# Mutating a minibinder against a DUF3293 protein

The target is a DUF3293 domain-containing protein from Limnohabitans. Its binding site spans a helix face, neighbouring strands and loops.

Target sequence: MNHPTADLVQAFSETHYTVHREPPFTLRIGQPCTELMPLMAQHGSACAAFITAWNPWSQTLSAAENQARQHTLKTQLRQRGLPFVYGLGQHPSNGWPGEASVLVLGLDRQAAMALAKAHEQHAFVWAGGDGVAELVWPEWAKLLRPDGGRFVRQF

Starting minibinder, 67 residues: MIITATTKNYDYIITPKLEPSPKYGNVLYWKVEYKDKKGKKFDGMSIDDDDIETWLSENYTPEQIKV

Predicted structure:
């Protein structure tokens, strides 16, 4: 219960993290994204984080509750002066409903970890200057690299 | 009211949703759904009501939008 299962890690890794700036483009874990780097550069940013406040700990909430949680997240981002673009996290086949999300430009990895923890999320997606999306697990970041995968340790 | 948008790549349908909640009151947002020119549908997303005008201007030209 206190650690992500292999199934949960796989589901999040397989998820399509779509950013809705026409034409929409999709982040995939471990893959470079050619559309992301120009978007970051447009905002003078060297990193981006894809985050939601929907469905804390992957527990389904009502539409009204999820919209209120996401509104709180966006308010916090605006108070920090961080631009964001609307997005959707959706697994292609497991039946989990898509989760409204935001791609936040210029949110550094440590700040993103704190924000995801505050909004009770298992994980978020982060990309630095190379535009390669990585899955970050704030509560277990130091435990998620034993198989030679991406380093997701907090900084 | 329904907003539609047509781009080179996609046809969009943007529908207002009003969700009552005892805790939060009436929550108004916009559901965005779209399909490609071959008719393949994609799951959309939700846009806050207070952001919808800005979001539309960031994604579409006025001639691409119908109300």
């Amino acid at each position: 219960m206190n650690h992500p299962t292999a199934d949960l890690v796989q589901a999040f890794s397989e998820t399509h993290y779509t950013v809705h700036r026409e034409p929409p483009f999709t982040l995939r874990i471990g893959q470079p994204c050619t559309e992301l780097m120009p978007l970051m550069a447009q905002h003078g940013s060297a990193c981006a984080a894809f985050i939601t406040a929907w469905n804390p700990w992957s527990q389904t909430l009502s539409a009204a509750e999820n919209q209120a949680r996401q509104h709180t997240l966006k308010t916090q981002l605006r108070q920090r002066g961080l631009p964001f673009v609307y997005g959707l996290g959706q697994h292609p086949s497991n039946g989990w409903p898509g989760e409204a999300s935001v791609l936040v430009l210029g949110l550094d990895r440590q700040a993103a970890m704190a924000l995801a923890k505050a909004h009770e999320q298992h994980a978020f997606v982060w990309a630095g200057g190379d535009g390669v999306a990585e899955l970050v697990w704030p509560e277990w970041a130091k435990l998620l690299r034993p198989d030679g995968g991406r380093f997701v340790r907090q900084f | 009211m329904i907003i539609t948008a047509t781009t080179k790549n996609y046809d969009y349908i943007i529908t207002p949703k009003l969700e009552p909640s005892p805790k939060y009151g009436n929550v108004l947002y916009w559901k965005v759904e779209y399909k490609d020119k071959k008719g393949k549908k994609f799951d959309g997303m939700s846009i806050d009501d207070d952001d919808i005008e800005t979001w539309l201007s960031e994604n579409y030209t006025p001639e691409q939008i119908k109300v």

All structures and binding effects here come from computation, not measurement. Each design is compared with the parent, the best sequence so far, and mutations carry forward only where stated.

## p.Glu19Met + p.Tyr24Ala + p.Val27Leu

The p.Glu19Met + p.Tyr24Ala + p.Val27Leu variant is predicted to bind far worse. Binder residue 19 shifts along the target helix from Ala63 and Ala64 to Gln67, Ala68 and His71. Binder Ala24 loses the tyrosine's helix contacts, and Leu27 only grazes target His71. Elsewhere, binder Tyr12 releases target Glu22. No single mutation can be blamed.

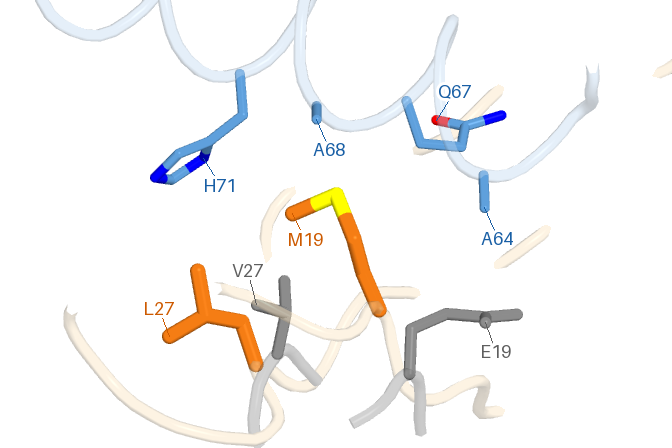
Binder p.Glu19Met + p.Val27Leu, parent overlaid on the new pose, with old side chains gray, new ones orange, and target Ala64, Gln67, Ala68 and His71 blue. The close-ups each come from a single predicted structure, whose polar contacts are dashed; the text counts only contacts that most of the models share.

## p.Tyr12Lys

The predicted effect of p.Tyr12Lys is much weaker binding. In the binder's second strand, tyrosine both hydrogen-bonds to target Glu22 and lies against it, whereas lysine offers a salt bridge alone. Complementary charge on a flexible chain apparently cannot replace the ring and its hydroxyl.

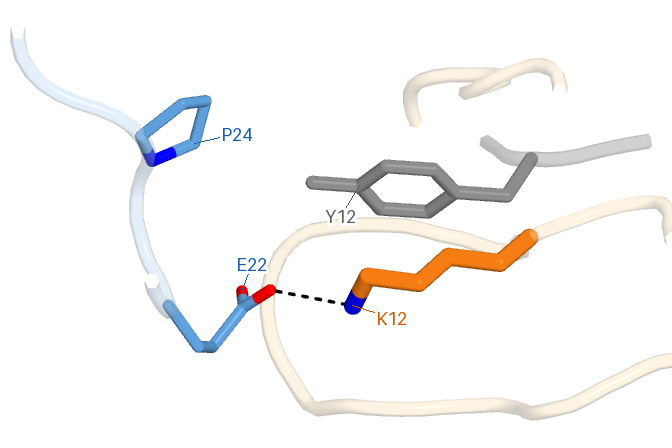
Binder p.Tyr12Lys beside target Glu22 and Pro24.

## p.Tyr10His + p.Glu19Lys + p.Tyr34His

With p.Tyr10His + p.Glu19Lys + p.Tyr34His, predicted affinity falls far below the parent's. Both binder tyrosines originally meet target Pro24, while binder Glu19 meets target Ala63 and Ala64. Smaller rings or the charge reversal could be responsible, but the variant cannot be placed reliably, so its contacts are unknown.

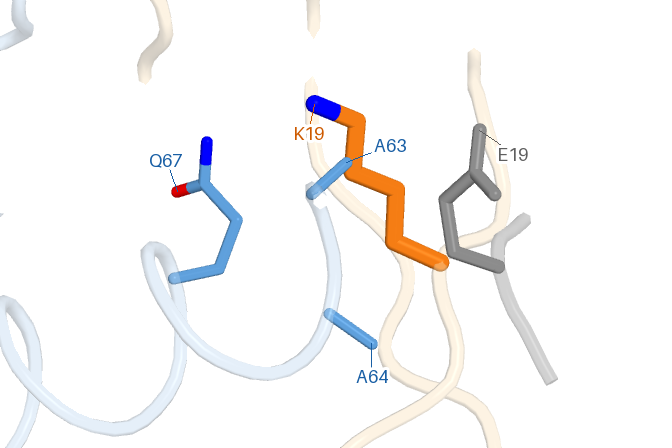
Binder p.Glu19Lys, overlaid on the parent's pose, near target Ala63, Ala64 and Gln67.

## p.Trp55Phe

For the p.Trp55Phe variant, the modelled interface binds better. Tryptophan in the binder's helix contacts target Tyr86, and phenylalanine reaches target His20 as well. Binder Asn9 also picks up target Glu22 and Pro23. The smaller ring probably fits this space more easily. This design becomes the parent.

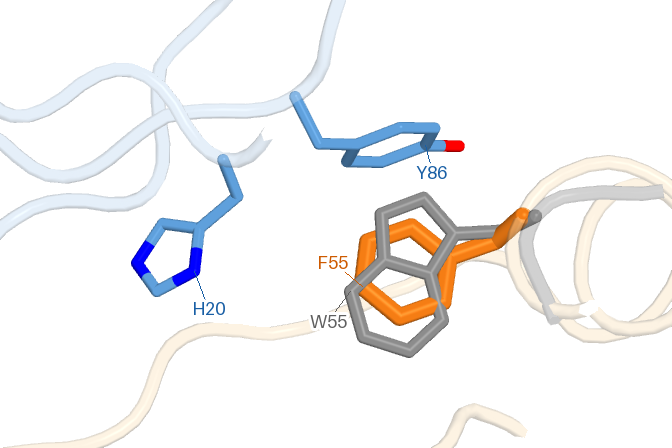
Binder p.Trp55Phe with target His20 and Tyr86.

## p.Asp48Tyr

The expected effect of p.Asp48Tyr is weaker binding. Asp48, in the binder's fourth strand, forms a salt bridge with target Lys74 and a hydrogen bond with His71. Tyrosine spreads across target Gln67, Gln70, His71, Lys74 and Tyr86 but has no charge. Broader contact seems a poor trade for the carboxylate, even though binder Asp50 now pairs with Lys74.

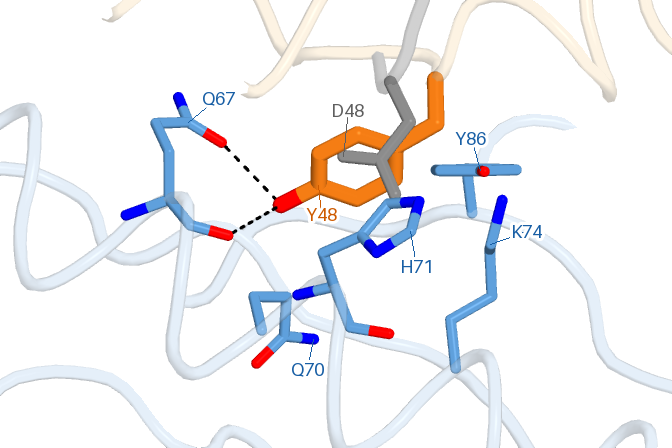
Binder p.Asp48Tyr among target Gln67, Gln70, His71, Lys74 and Tyr86.

## p.Val27Ile + p.Asp48Pro + p.Glu58Asn

After p.Val27Ile + p.Asp48Pro + p.Glu58Asn, computed affinity is lower than the parent's. Binder positions 48 and 58 lose their salt bridges to target Lys74 and Arg21. Proline, lacking an amide hydrogen, also drops the backbone hydrogen bond to target Tyr86, and binder Ile27 keeps target Ala64 but not Gln67. Any of these losses could contribute.

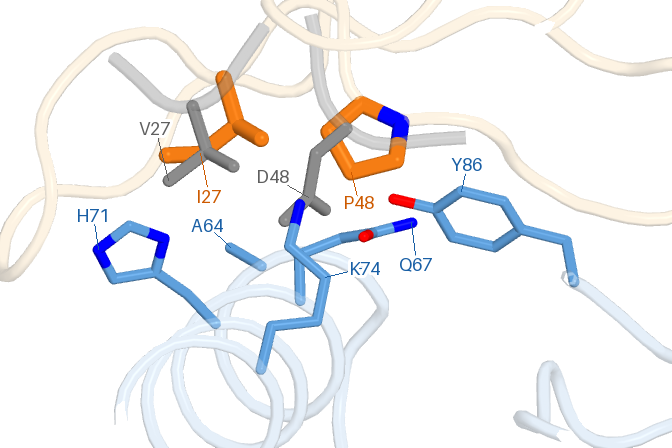
Binder p.Val27Ile + p.Asp48Pro with target Ala64, Gln67, His71, Lys74 and Tyr86.

## p.Asp43Gln

The p.Asp43Gln variant is predicted to bind about as well as the parent. At this position in the binder's fourth strand, both side chains touch and hydrogen-bond to target Gln90. That partner is neutral, which may be why the charge is dispensable.

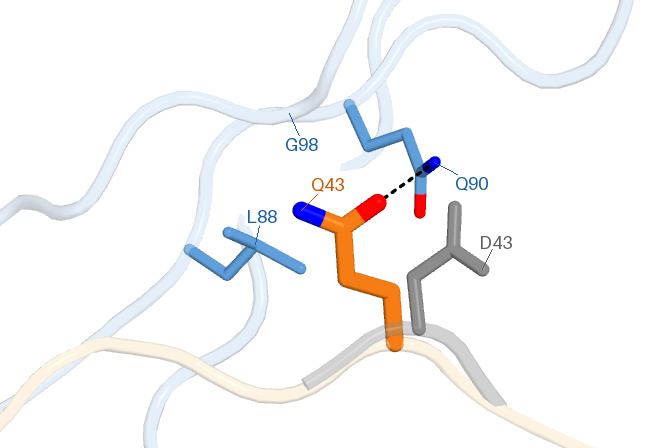
Binder p.Asp43Gln near target Leu88, Gln90 and Gly98.

## p.Tyr29Leu

The predicted effect of p.Tyr29Leu is stronger binding. Tyrosine in the binder's third strand rests against target Gln67, which leucine hardly reaches, so the local contact does not explain the gain. It may arise elsewhere: binder Tyr24 now engages target His71 and Thr72, and binder Asp48 adds a salt bridge to target Arg78. This is the new parent.

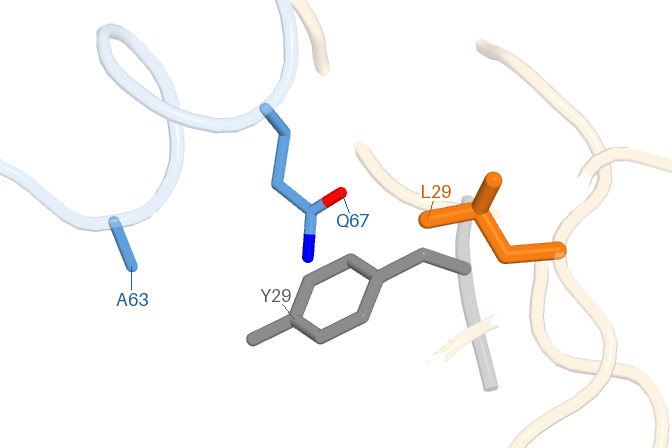
Binder p.Tyr29Leu beside target Ala63 and Gln67.

## p.Asp48Asn

With p.Asp48Asn, predicted affinity drops sharply. The parent's aspartate pairs with target Lys74 and Arg78, while the variant yields no trustworthy bound structure. Asparagine is nearly the same size but neutral, which strongly suggests that the negative charge matters here.

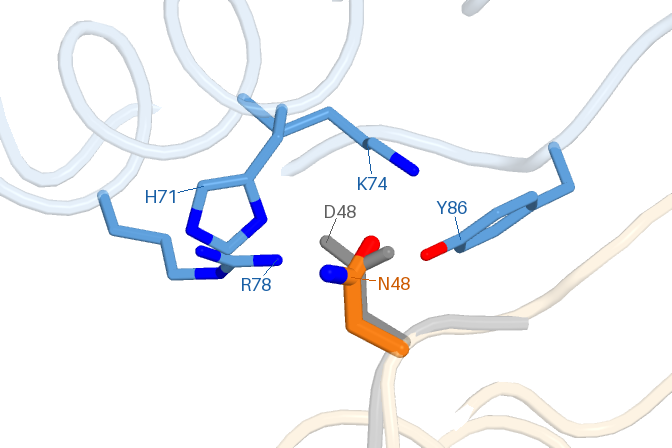
Binder p.Asp48Asn, overlaid on the parent's pose, with target His71, Lys74, Arg78 and Tyr86.

## p.Leu29Tyr + p.Met45Pro + p.Ser46Leu

For p.Leu29Tyr + p.Met45Pro + p.Ser46Leu, the modelled interface binds better. The binder's restored Tyr29 again leans on target Gln67. In the fourth strand, Pro45 keeps methionine's contacts with target His20 and Tyr86 and adds Gly87. Binder Leu46 settles against target Trp54, Gln67 and Ala100, where serine made only glancing contacts. This comparison alone cannot divide the credit, and all three mutations carry forward.

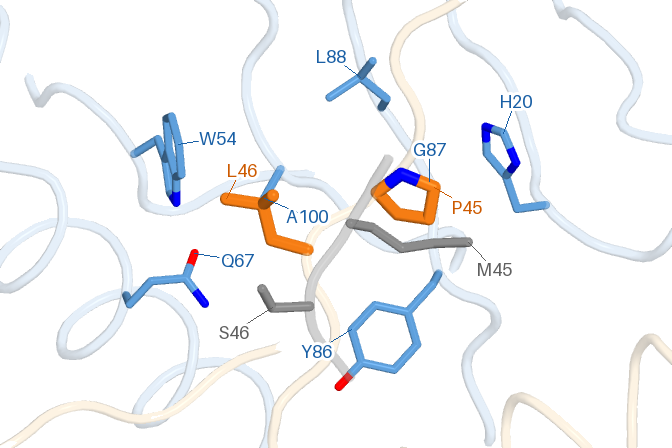
Binder p.Met45Pro + p.Ser46Leu with target His20, Trp54, Gln67, Tyr86, Gly87 and Ala100.

## p.Glu19Leu

The expected effect of p.Glu19Leu is neither stronger nor weaker binding. In the binder's second strand, leucine keeps target Ala63 and Ala64 and adds Gln67. However, binder Tyr24 and Val27 give up some contacts along that helix, so gains and losses may cancel.

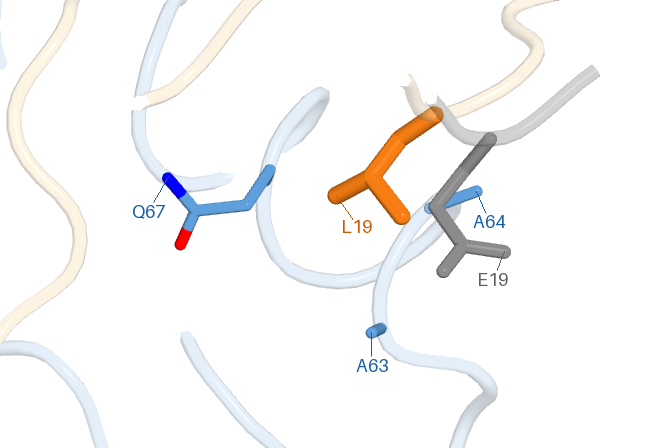
Binder p.Glu19Leu near target Ala63, Ala64 and Gln67.

## p.Leu46Ser

With p.Leu46Ser, predicted affinity is roughly retained. Serine only skims target Trp54, Gln67 and Ala100, so leucine's closer fit apparently adds little. With binder positions 29 and 46 both back to their starting residues, Pro45 looks like the main source of the earlier triple mutation's gain. The parent keeps Leu46.

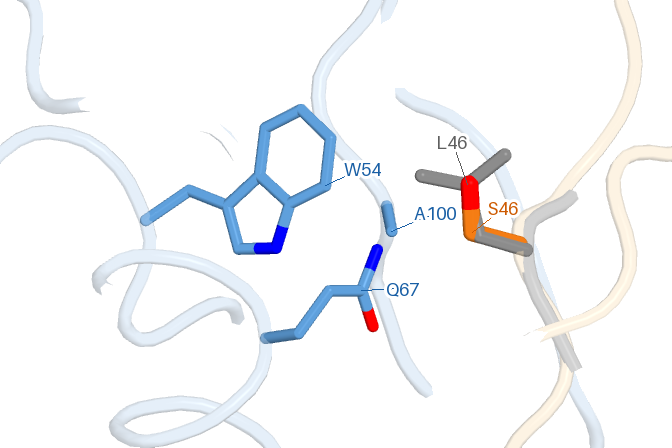
Binder p.Leu46Ser with target Trp54, Gln67 and Ala100.

## p.Tyr12Ile + p.Asp43Thr + p.Pro45Phe

The p.Tyr12Ile + p.Asp43Thr + p.Pro45Phe variant is predicted to bind far worse. No dependable complex emerges to show why. Isoleucine cannot reproduce binder Tyr12's hydrogen bond to target Glu22, threonine may miss target Gln90, and phenylalanine may crowd proline's spot beside target His20, Tyr86 and Gly87.

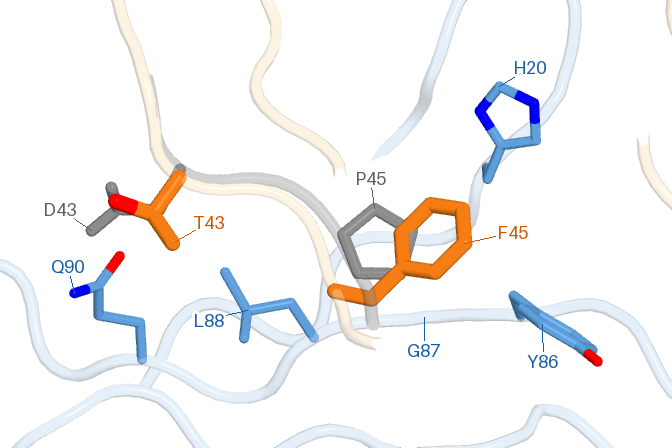
Binder p.Asp43Thr + p.Pro45Phe with target His20, Tyr86, Gly87, Leu88 and Gln90.

## p.Tyr12Arg

The computed effect of p.Tyr12Arg is much weaker binding. Arginine forms a salt bridge with target Glu22 and a hydrogen bond to the Arg21 backbone, but loses tyrosine's packing. Binder Asp48 and Asp51 also lose contacts with target Tyr86. As with lysine, positive charge seems no substitute for the ring.

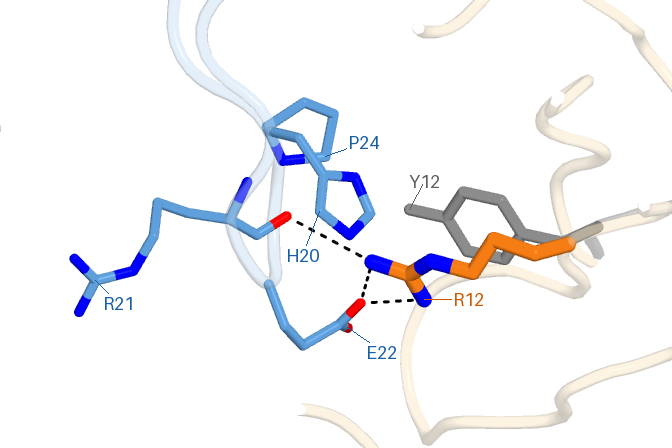
Binder p.Tyr12Arg beside target His20, Arg21, Glu22 and Pro24.

## p.Tyr10Arg + p.Glu19Asp + p.Ile47Leu

After p.Tyr10Arg + p.Glu19Asp + p.Ile47Leu, predicted affinity is diminished. Binder Arg10 and Leu47 still meet target Pro24 and Tyr86 respectively, but the shorter Asp19 scarcely reaches target Ala63 and Ala64. Binder Asp48 also loses its backbone hydrogen bond to Tyr86, perhaps reflecting a shifted strand. The individual effects are unresolved.

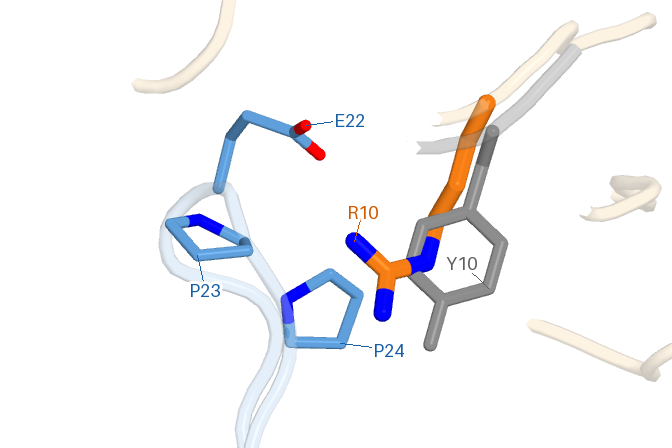
Binder p.Tyr10Arg near target Glu22, Pro23 and Pro24.

## p.Leu46Ile

For the p.Leu46Ile variant, the modelled interface binds about the same. Isoleucine keeps target Trp54 and Ala100 but lets go of Gln67, which now hydrogen-bonds to binder Asp48. Together with the serine result, this suggests a tolerant position.

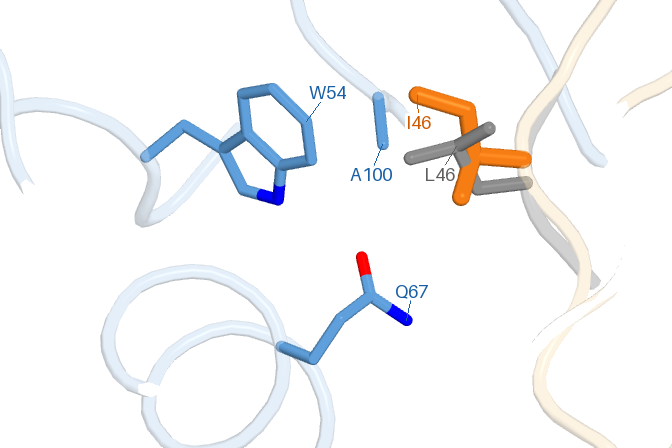
Binder p.Leu46Ile with target Trp54, Gln67 and Ala100.

## p.Phe55Tyr

The expected effect of p.Phe55Tyr is essentially unchanged binding. Tyrosine gives up phenylalanine's contact with target Tyr86 and only brushes His20. Phenylalanine's earlier advantage over tryptophan may therefore owe more to ring size than to a particular contact.

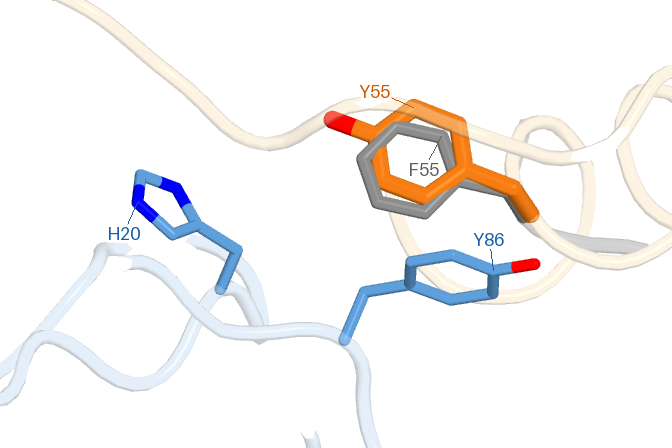
Binder p.Phe55Tyr beside target His20 and Tyr86.

## p.Asn9Trp + p.Gly44Arg + p.Phe55Trp

With p.Asn9Trp + p.Gly44Arg + p.Phe55Trp, computed affinity falls steeply. In the parent, loop residue Asn9 hydrogen-bonds to target Glu22, Gly44 lies close to target His20 and Leu88, and Phe55 meets target Tyr86. All three mutations add bulk, so crowding is plausible, but the variant's placement is too uncertain to confirm it.

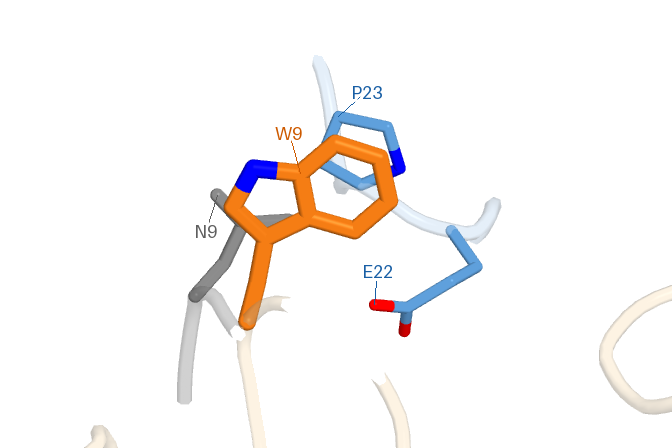
Binder p.Asn9Trp near target Glu22 and Pro23.

## The resulting binder and what this target wants

The best design carries p.Met45Pro + p.Ser46Leu + p.Trp55Phe relative to the start. It is predicted to bind far better than the starting design, with a confidently modelled interface.

Final sequence: MIITATTKNYDYIITPKLEPSPKYGNVLYWKVEYKDKKGKKFDGPLIDDDDIETFLSENYTPEQIKV

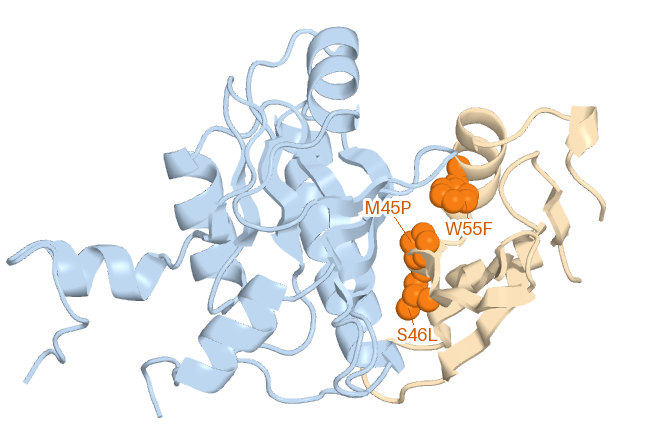
The whole final complex, target pale blue and binder pale orange, with side chains that differ from the start as orange spheres.

The predictions most clearly favor two binder anchors: tyrosine at 12, offering a ring and a hydrogen bond to target Glu22, and negatively charged aspartate at 48, facing target His71 and Lys74. Around target His20 and Tyr86, they appear to favor compact proline at binder position 45 and a single aromatic ring at 55.

There is more freedom at binder position 19 (glutamate or leucine), 43 (aspartate or glutamine) and 46 (leucine, isoleucine or serine). Leucine at 29 helps predicted binding in one background but is untested alongside Pro45. Binder Tyr10, Tyr24 and Tyr34 are sensible to keep, though that evidence comes only from combined mutations.

The predictions argue against trading binder Tyr12 for a positive charge, neutralizing Asp48 or returning to tryptophan at 55. At either anchor, a new salt bridge or a broader contact does not make up for the chemistry it replaces.